Side-chain swaps in a minibinder against a YwqK family antitoxin

The binder covers a surface of β-strands and adjoining loops on a YwqK family toxin-antitoxin system antitoxin from Flavobacteriaceae. Hydrophobic side chains lie exposed there, with lysines nearby. All structures and binding effects described here are computational predictions, not measurements.

Target sequence: MKIKYFSISILLLILLNSCKDERIIISEKWDNGITKEEKKWINKELDSYIELTYYENGQIGLEKHYNDGKLNVFKSYYETGEISALVMYHNEVSIFGAEYYKNGQIMGSVPTNLNGKINGTITYFYENGNLRGKQKYLNNKPVGNSKEYDLNGKLISE

Starting binder, 87 residues: MMELKEWELKKMLEILKKKLKELKEFIKKGKAPKEFQQEADVMENDFDDYDDEEKTEEEKEELEEEFKNYFIFIKKMKEIVKIYGKI

The predicted pose of the binder on its target:
Amino acid sequence: MKIKYFSISILLLILLNSCKDERIIISEKWDNGITKEEKKWINKELDSYIELTYYENGQIGLEKHYNDGKLNVFKSYYETGEISALVMYHNEVSIFGAEYYKNGQIMGSVPTNLNGKINGTITYFYENGNLRGKQKYLNNKPVGNSKEYDLNGKLISE
Amino acid sequence: MMELKEWELKKMLEILKKKLKELKEFIKKGKAPKEFQQEADVMENDFDDYDDEEKTEEEKEELEEEFKNYFIFIKKMKEIVKIYGKI
């Protein structure tokens, strides 16, 4: 029984060998013995890997994808397993961020340019998928009026 | 001269819409998580909301920069989908 966690790591390594993913490095565990943090190489020659953080219930909580040693994608999850946030990067600068309701519907999104400024339309939605509001930005400066809608799609503010 | 610049911006937008459609087909083929489909749909709404109102030279330059950032975004999303979807 004392080798239980080591055997689990070996079993995972054996299973992943058939998928060409040879290296999983467990860096931290919860008090209940479930993996808390791990690193998984995708391609060592390209410095491409994934860092995973888990909830105590064993569900993935965070994913950080690295390519060329630079953060490329960040994902977070609710404890129940649904995606809660997604961020995309170019040269470690955020270029897009989104948040999600537990039902999988997008809650809202923020586009940013390579100078880290909001550039495009911030759009947000109700849980039913209907548009809740939108506001266009150019280099962090709002353009025009914000528009807000009720649950049925009726314009209520501008 | 001003119409030529506006034509170039419209051409860039047409290309962006085409590349976005190709990305959506790539995602739809089941090679990536469905949340990427939702991001592509949000971006498509942004492209559809682009207006044709006359713009100052500063506004045209800002819009061109915005379109260049969208090109980078689509390219990056395709790269991520390939890595994540195990192409």

The binder meets this surface with its second and third helices. On helix 2, E35 and D49 form salt bridges with target K75 and K134. On helix 3, F73, M77 and I80 gather around target M88. Each candidate is compared with the baseline, the best design so far, which at first is the starting binder. Swaps always refer to binder residues.

With P33L+F36L, predicted binding is weaker. In the baseline, loop residue P33 grazes target K75 and F36 on helix 2 rests against target L86. The candidate cannot be placed reliably, so its contacts are unknown. Losing either the proline's rigidity or the ring's broad surface could be responsible.

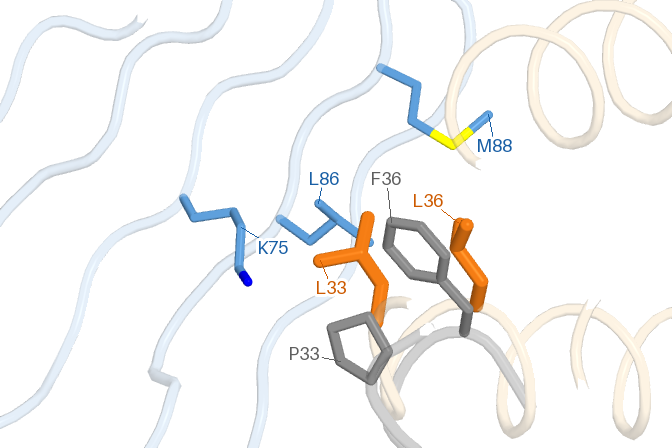
F36L and P33L near target K75, L86 and M88, with old side chains gray, new ones orange and target residues blue. Throughout, dashed lines are the polar contacts of just the one model drawn; the discussion ignores those that don't recur across predictions.

E39Y+E66D leaves predicted binding about the same. Tyrosine at 39 on helix 2 keeps the contact with target F96 but loses the hydrogen bond to target Y100. On helix 3, D66 turns a marginal contact into a hydrogen bond with target N119 and a salt bridge with target K136. Gains and losses may cancel, and neither swap is kept.

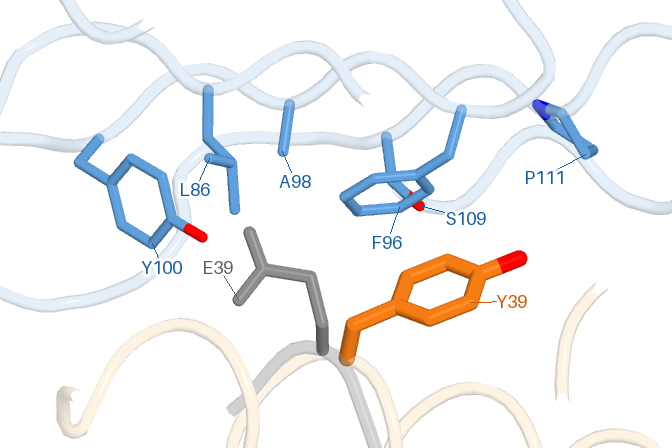
E39Y among target residues including L86, F96 and Y100.

E66D+F73V is also computed to be roughly neutral. D66 again hydrogen-bonds to target N119, this time without the salt bridge. F73 spans target M88, I95 and F96, whereas the smaller valine reaches only I95. A reduced hydrophobic contact seems tolerable in this pairing, but the baseline stays.

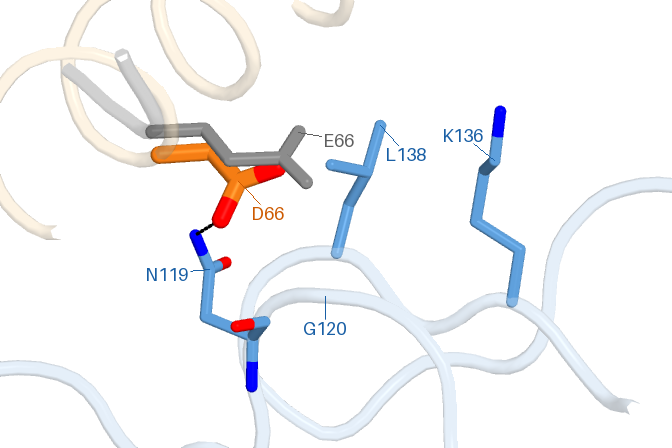
E66D beside target N119, G120, K136 and L138.

E35D+F73Y is expected to be a weaker binder. Baseline E35 pairs with target K75 and lies along target I83 and Y100. Aspartate may be too short for that role, while tyrosine would bring a hydroxyl to the hydrophobic patch around target M88. No dependable model of the complex emerges to test either idea.

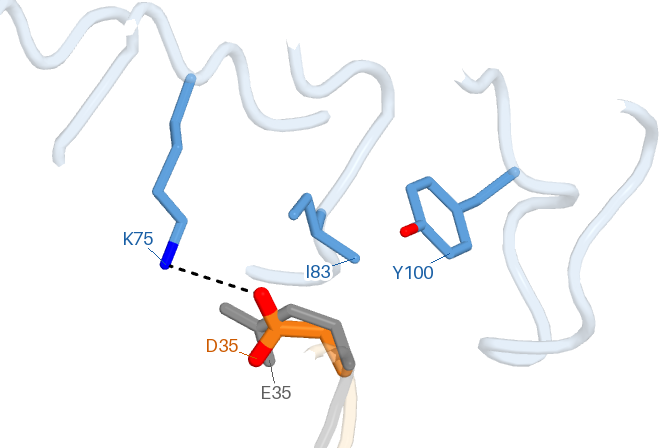
E35D with target K75, I83 and Y100.

Predicted binding is weaker for E39K+E66R, two charge reversals. Lysine replaces the glutamate that accepts a hydrogen bond from target Y100, and arginine may be repelled by nearby target K136. The binder's position is uncertain, so neither swap can be singled out.

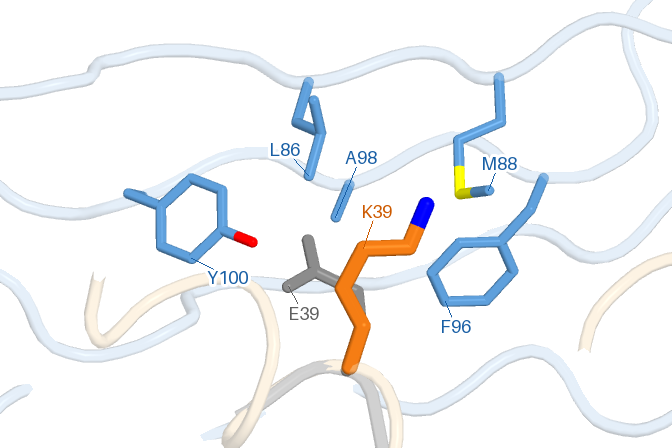
E39K near target L86, M88, F96, A98 and Y100.

Q38D+E66A makes little difference to predicted binding. On helix 2, Q38 hydrogen-bonds to the backbone of target G104, which the shorter aspartate only brushes. A66 has just a fleeting contact with target N119. Neither original side chain appears essential, and the baseline is unchanged.

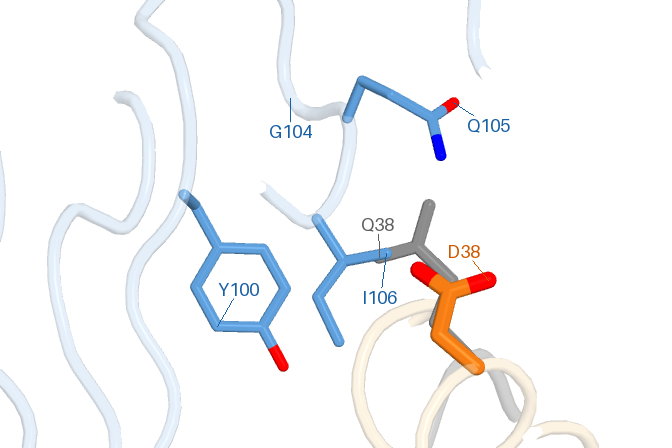
Q38D beside target Y100, G104, Q105 and I106.

F73D+K76E is computed to be strongly unfavorable. Both positions face the middle of the site, where baseline K76 hydrogen-bonds to target N72 and lays its chain along target H90 and I95. The candidate has no trustworthy bound arrangement. Plausibly, carboxylates cost too much to strip of water against this largely nonpolar patch.

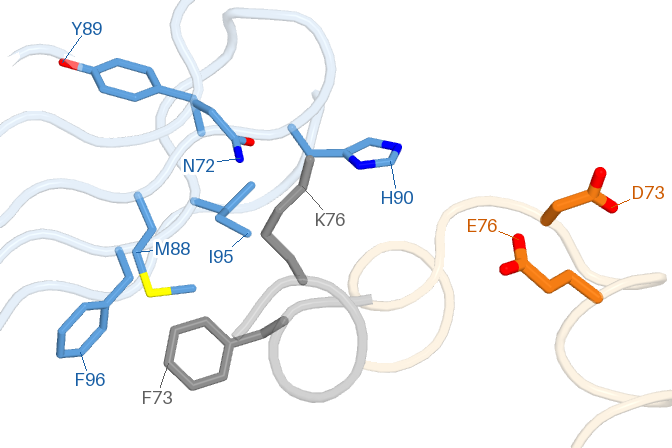
K76E and F73D laid onto the earlier design's pose, near target N72, M88, H90, I95 and F96.

For Q38E+E39R, predicted binding holds about level. The binder shifts, and E38 takes over the hydrogen bond to target Y100. R39 stretches across target M88 and F96 and hydrogen-bonds to the backbone of target I95. Position 39 can therefore accommodate a positive charge, at least alongside E38. The swaps are not carried forward.

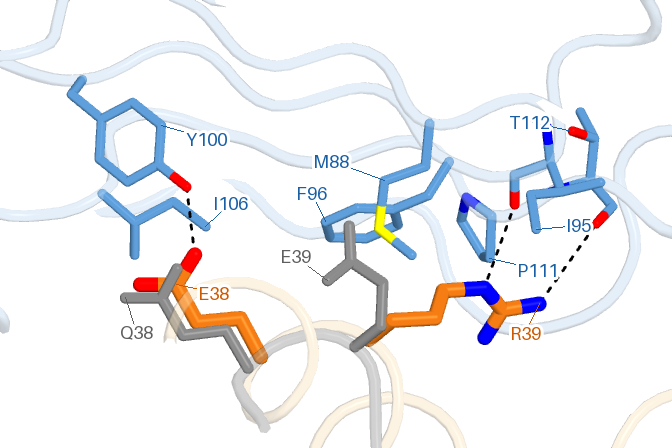
E39R and Q38E near target M88, I95, F96 and Y100, with the old binder laid onto the new pose.

E35D+K76I is expected to be a much weaker binder. The acid facing target K75 is shortened again, and isoleucine cannot supply the lysine's hydrogen bond to target N72. Both changes could loosen polar anchors, though the candidate's placement is too uncertain to show this.

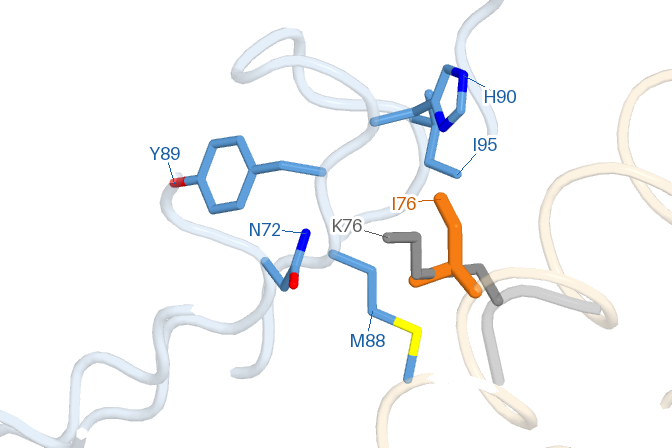
K76I with target N72, M88, Y89, H90 and I95.

With E35K+E39K, predicted binding is far weaker. The baseline glutamates engage target K75 and Y100, and no credible complex is found once both are lysines. Repulsion between binder K35 and target K75 is a likely contributor, although that swap is not tested alone.

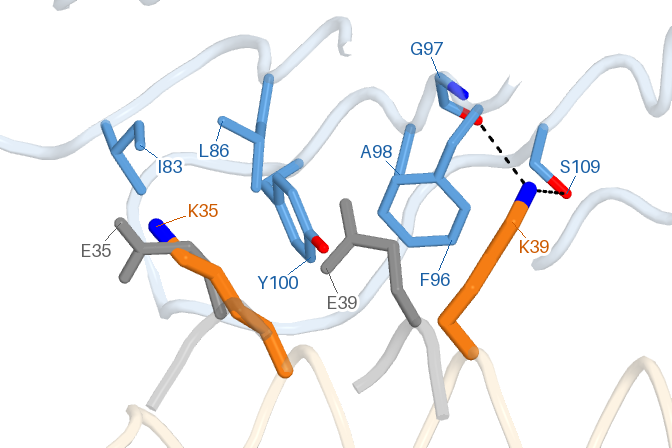
E35K and E39K near target I83, L86, F96 and Y100.

F73M+Y84F leaves predicted binding essentially unchanged. Methionine retains only target F96 among the ring's former partners. Near the end of helix 3, F84 gives up the hydrogen bond to target K75, keeps touching target H65 and adds target I42 and I50. The new nonpolar contacts may offset the losses, and the baseline stands.

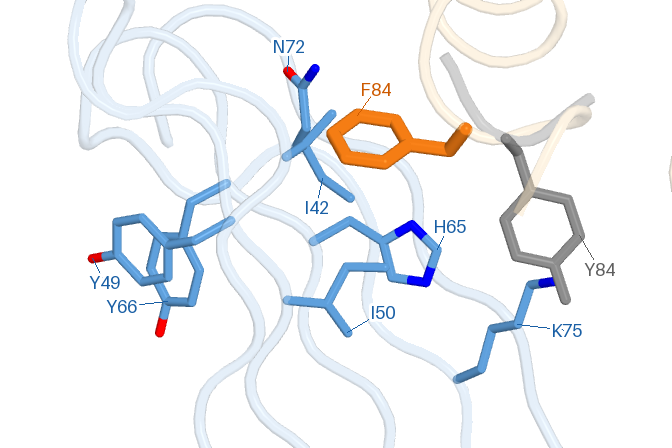
Y84F among target residues including I42, I50, H65 and K75.

P33E+F36S is computed to be highly unfavorable. Serine offers little to cover target L86 in place of the phenylalanine, and glutamate frees the backbone that proline constrains. With no reliable placement for the candidate, these remain possible causes only.

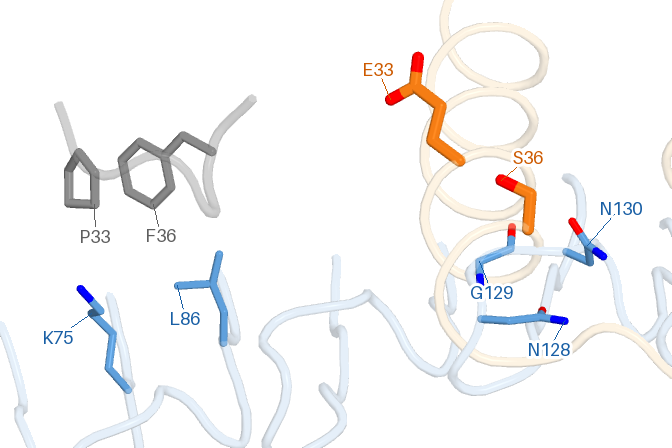
F36S and P33E laid onto the earlier design's pose, near target K75, L86 and N128.

Predicted binding is stronger with L63D+I83F, both on helix 3. L63 has no lasting contact with the target, but D63 forms a salt bridge with target K136. The binder's I83 only skims target I42 and N67, whereas phenylalanine settles against target I42, I50 and H65. Charge pairing and fuller hydrophobic coverage could each help. This candidate becomes the baseline.

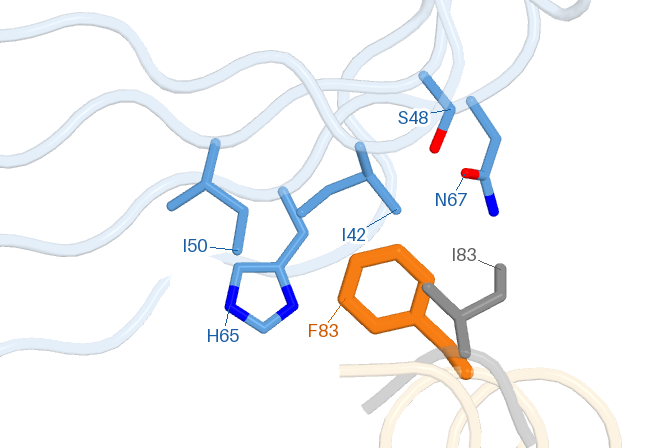
I83F with target I42, S48, I50, H65 and N67.

E39A+F83M is expected to be a stronger binder than that baseline. Alanine still touches target F96 but cannot hydrogen-bond to target Y100, and methionine keeps target I42 and H65 while losing I50. Elsewhere, binder E35 gains a contact with target L86 and a backbone hydrogen bond to Y100. Removing a charge beside F96 may let helix 2 sit more comfortably, but the contacts do not settle the cause. Both swaps enter the baseline.

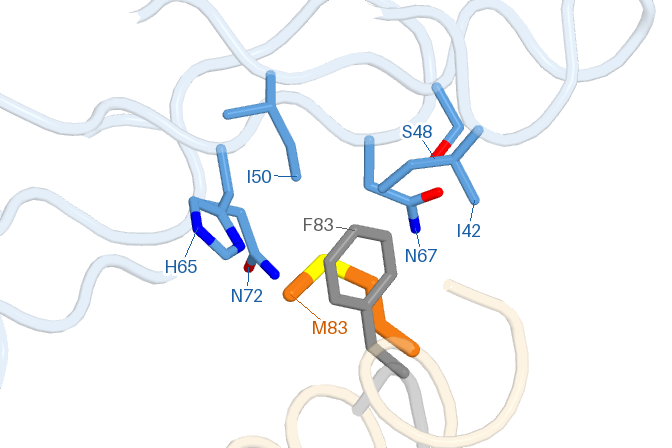
F83M with target I42, S48, I50, H65, N67 and N72.

K19E+M83F is computed to be favorable. The restored ring touches target I42, I50, H65 and N67, a wider footprint than methionine's. Position 19 on helix 1 makes no persistent target contact as either residue, so any effect there would be indirect. The ring is the more visible explanation, though the two swaps are not separated. Both are kept.

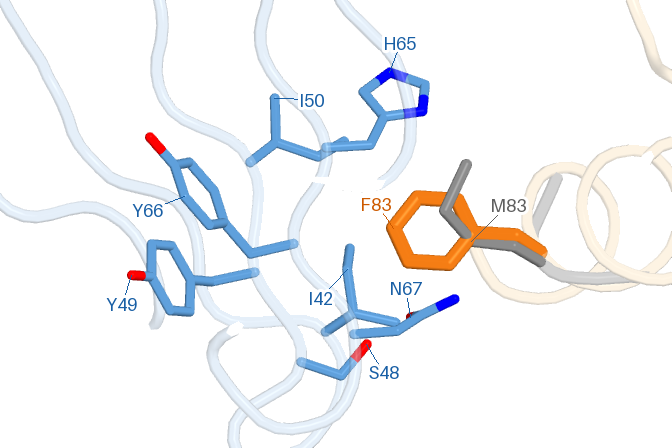
M83F among target residues including I42, I50, H65 and N67.

This last candidate is the best overall. It differs from the start by K19E+E39A+L63D+I83F, its interface is modelled with confidence, and its predicted binding is far stronger than the starting binder's.

Final binder: MMELKEWELKKMLEILKKELKELKEFIKKGKAPKEFQQAADVMENDFDDYDDEEKTEEEKEEDEEEFKNYFIFIKKMKEIVKFYGKI

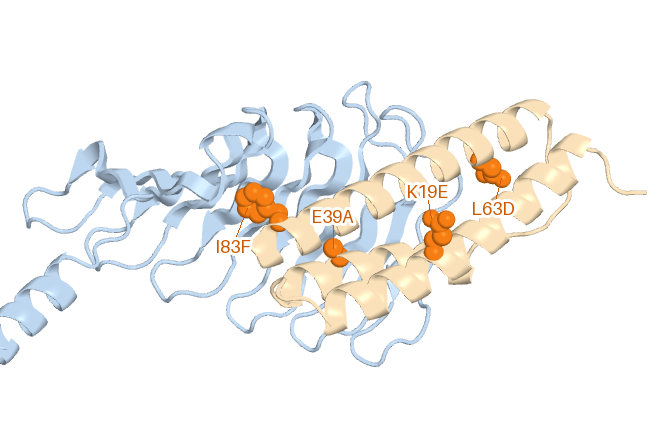
The whole final complex, with the target pale blue, the binder pale orange and side chains that differ from the start as orange spheres.

The predictions favor a binder that covers the exposed hydrophobic strands and meets the target's lysines with acids. Binder F73, M77 and I80 cover the patch around target M88, with F36 on target L86 and a large hydrophobic residue, preferably phenylalanine, at 83 against target I42, I50 and H65. E35 pairs with target K75, D49 with K134, and D63 and E66 with K136. Binder K76 supplies both a long nonpolar chain and hydrogen bonding near target N72 and H90. Alanine suffices at 39, while 38, 66 and 84 allow some variation, and 73 accepts valine or methionine in the pairs tried.

The changes to avoid, all inferred from paired swaps, are shortening or reversing E35, replacing K76, putting an acid or tyrosine at 73, combining lysine at 39 with another charge reversal, and replacing P33 and F36 together. Each comes with weaker predicted binding.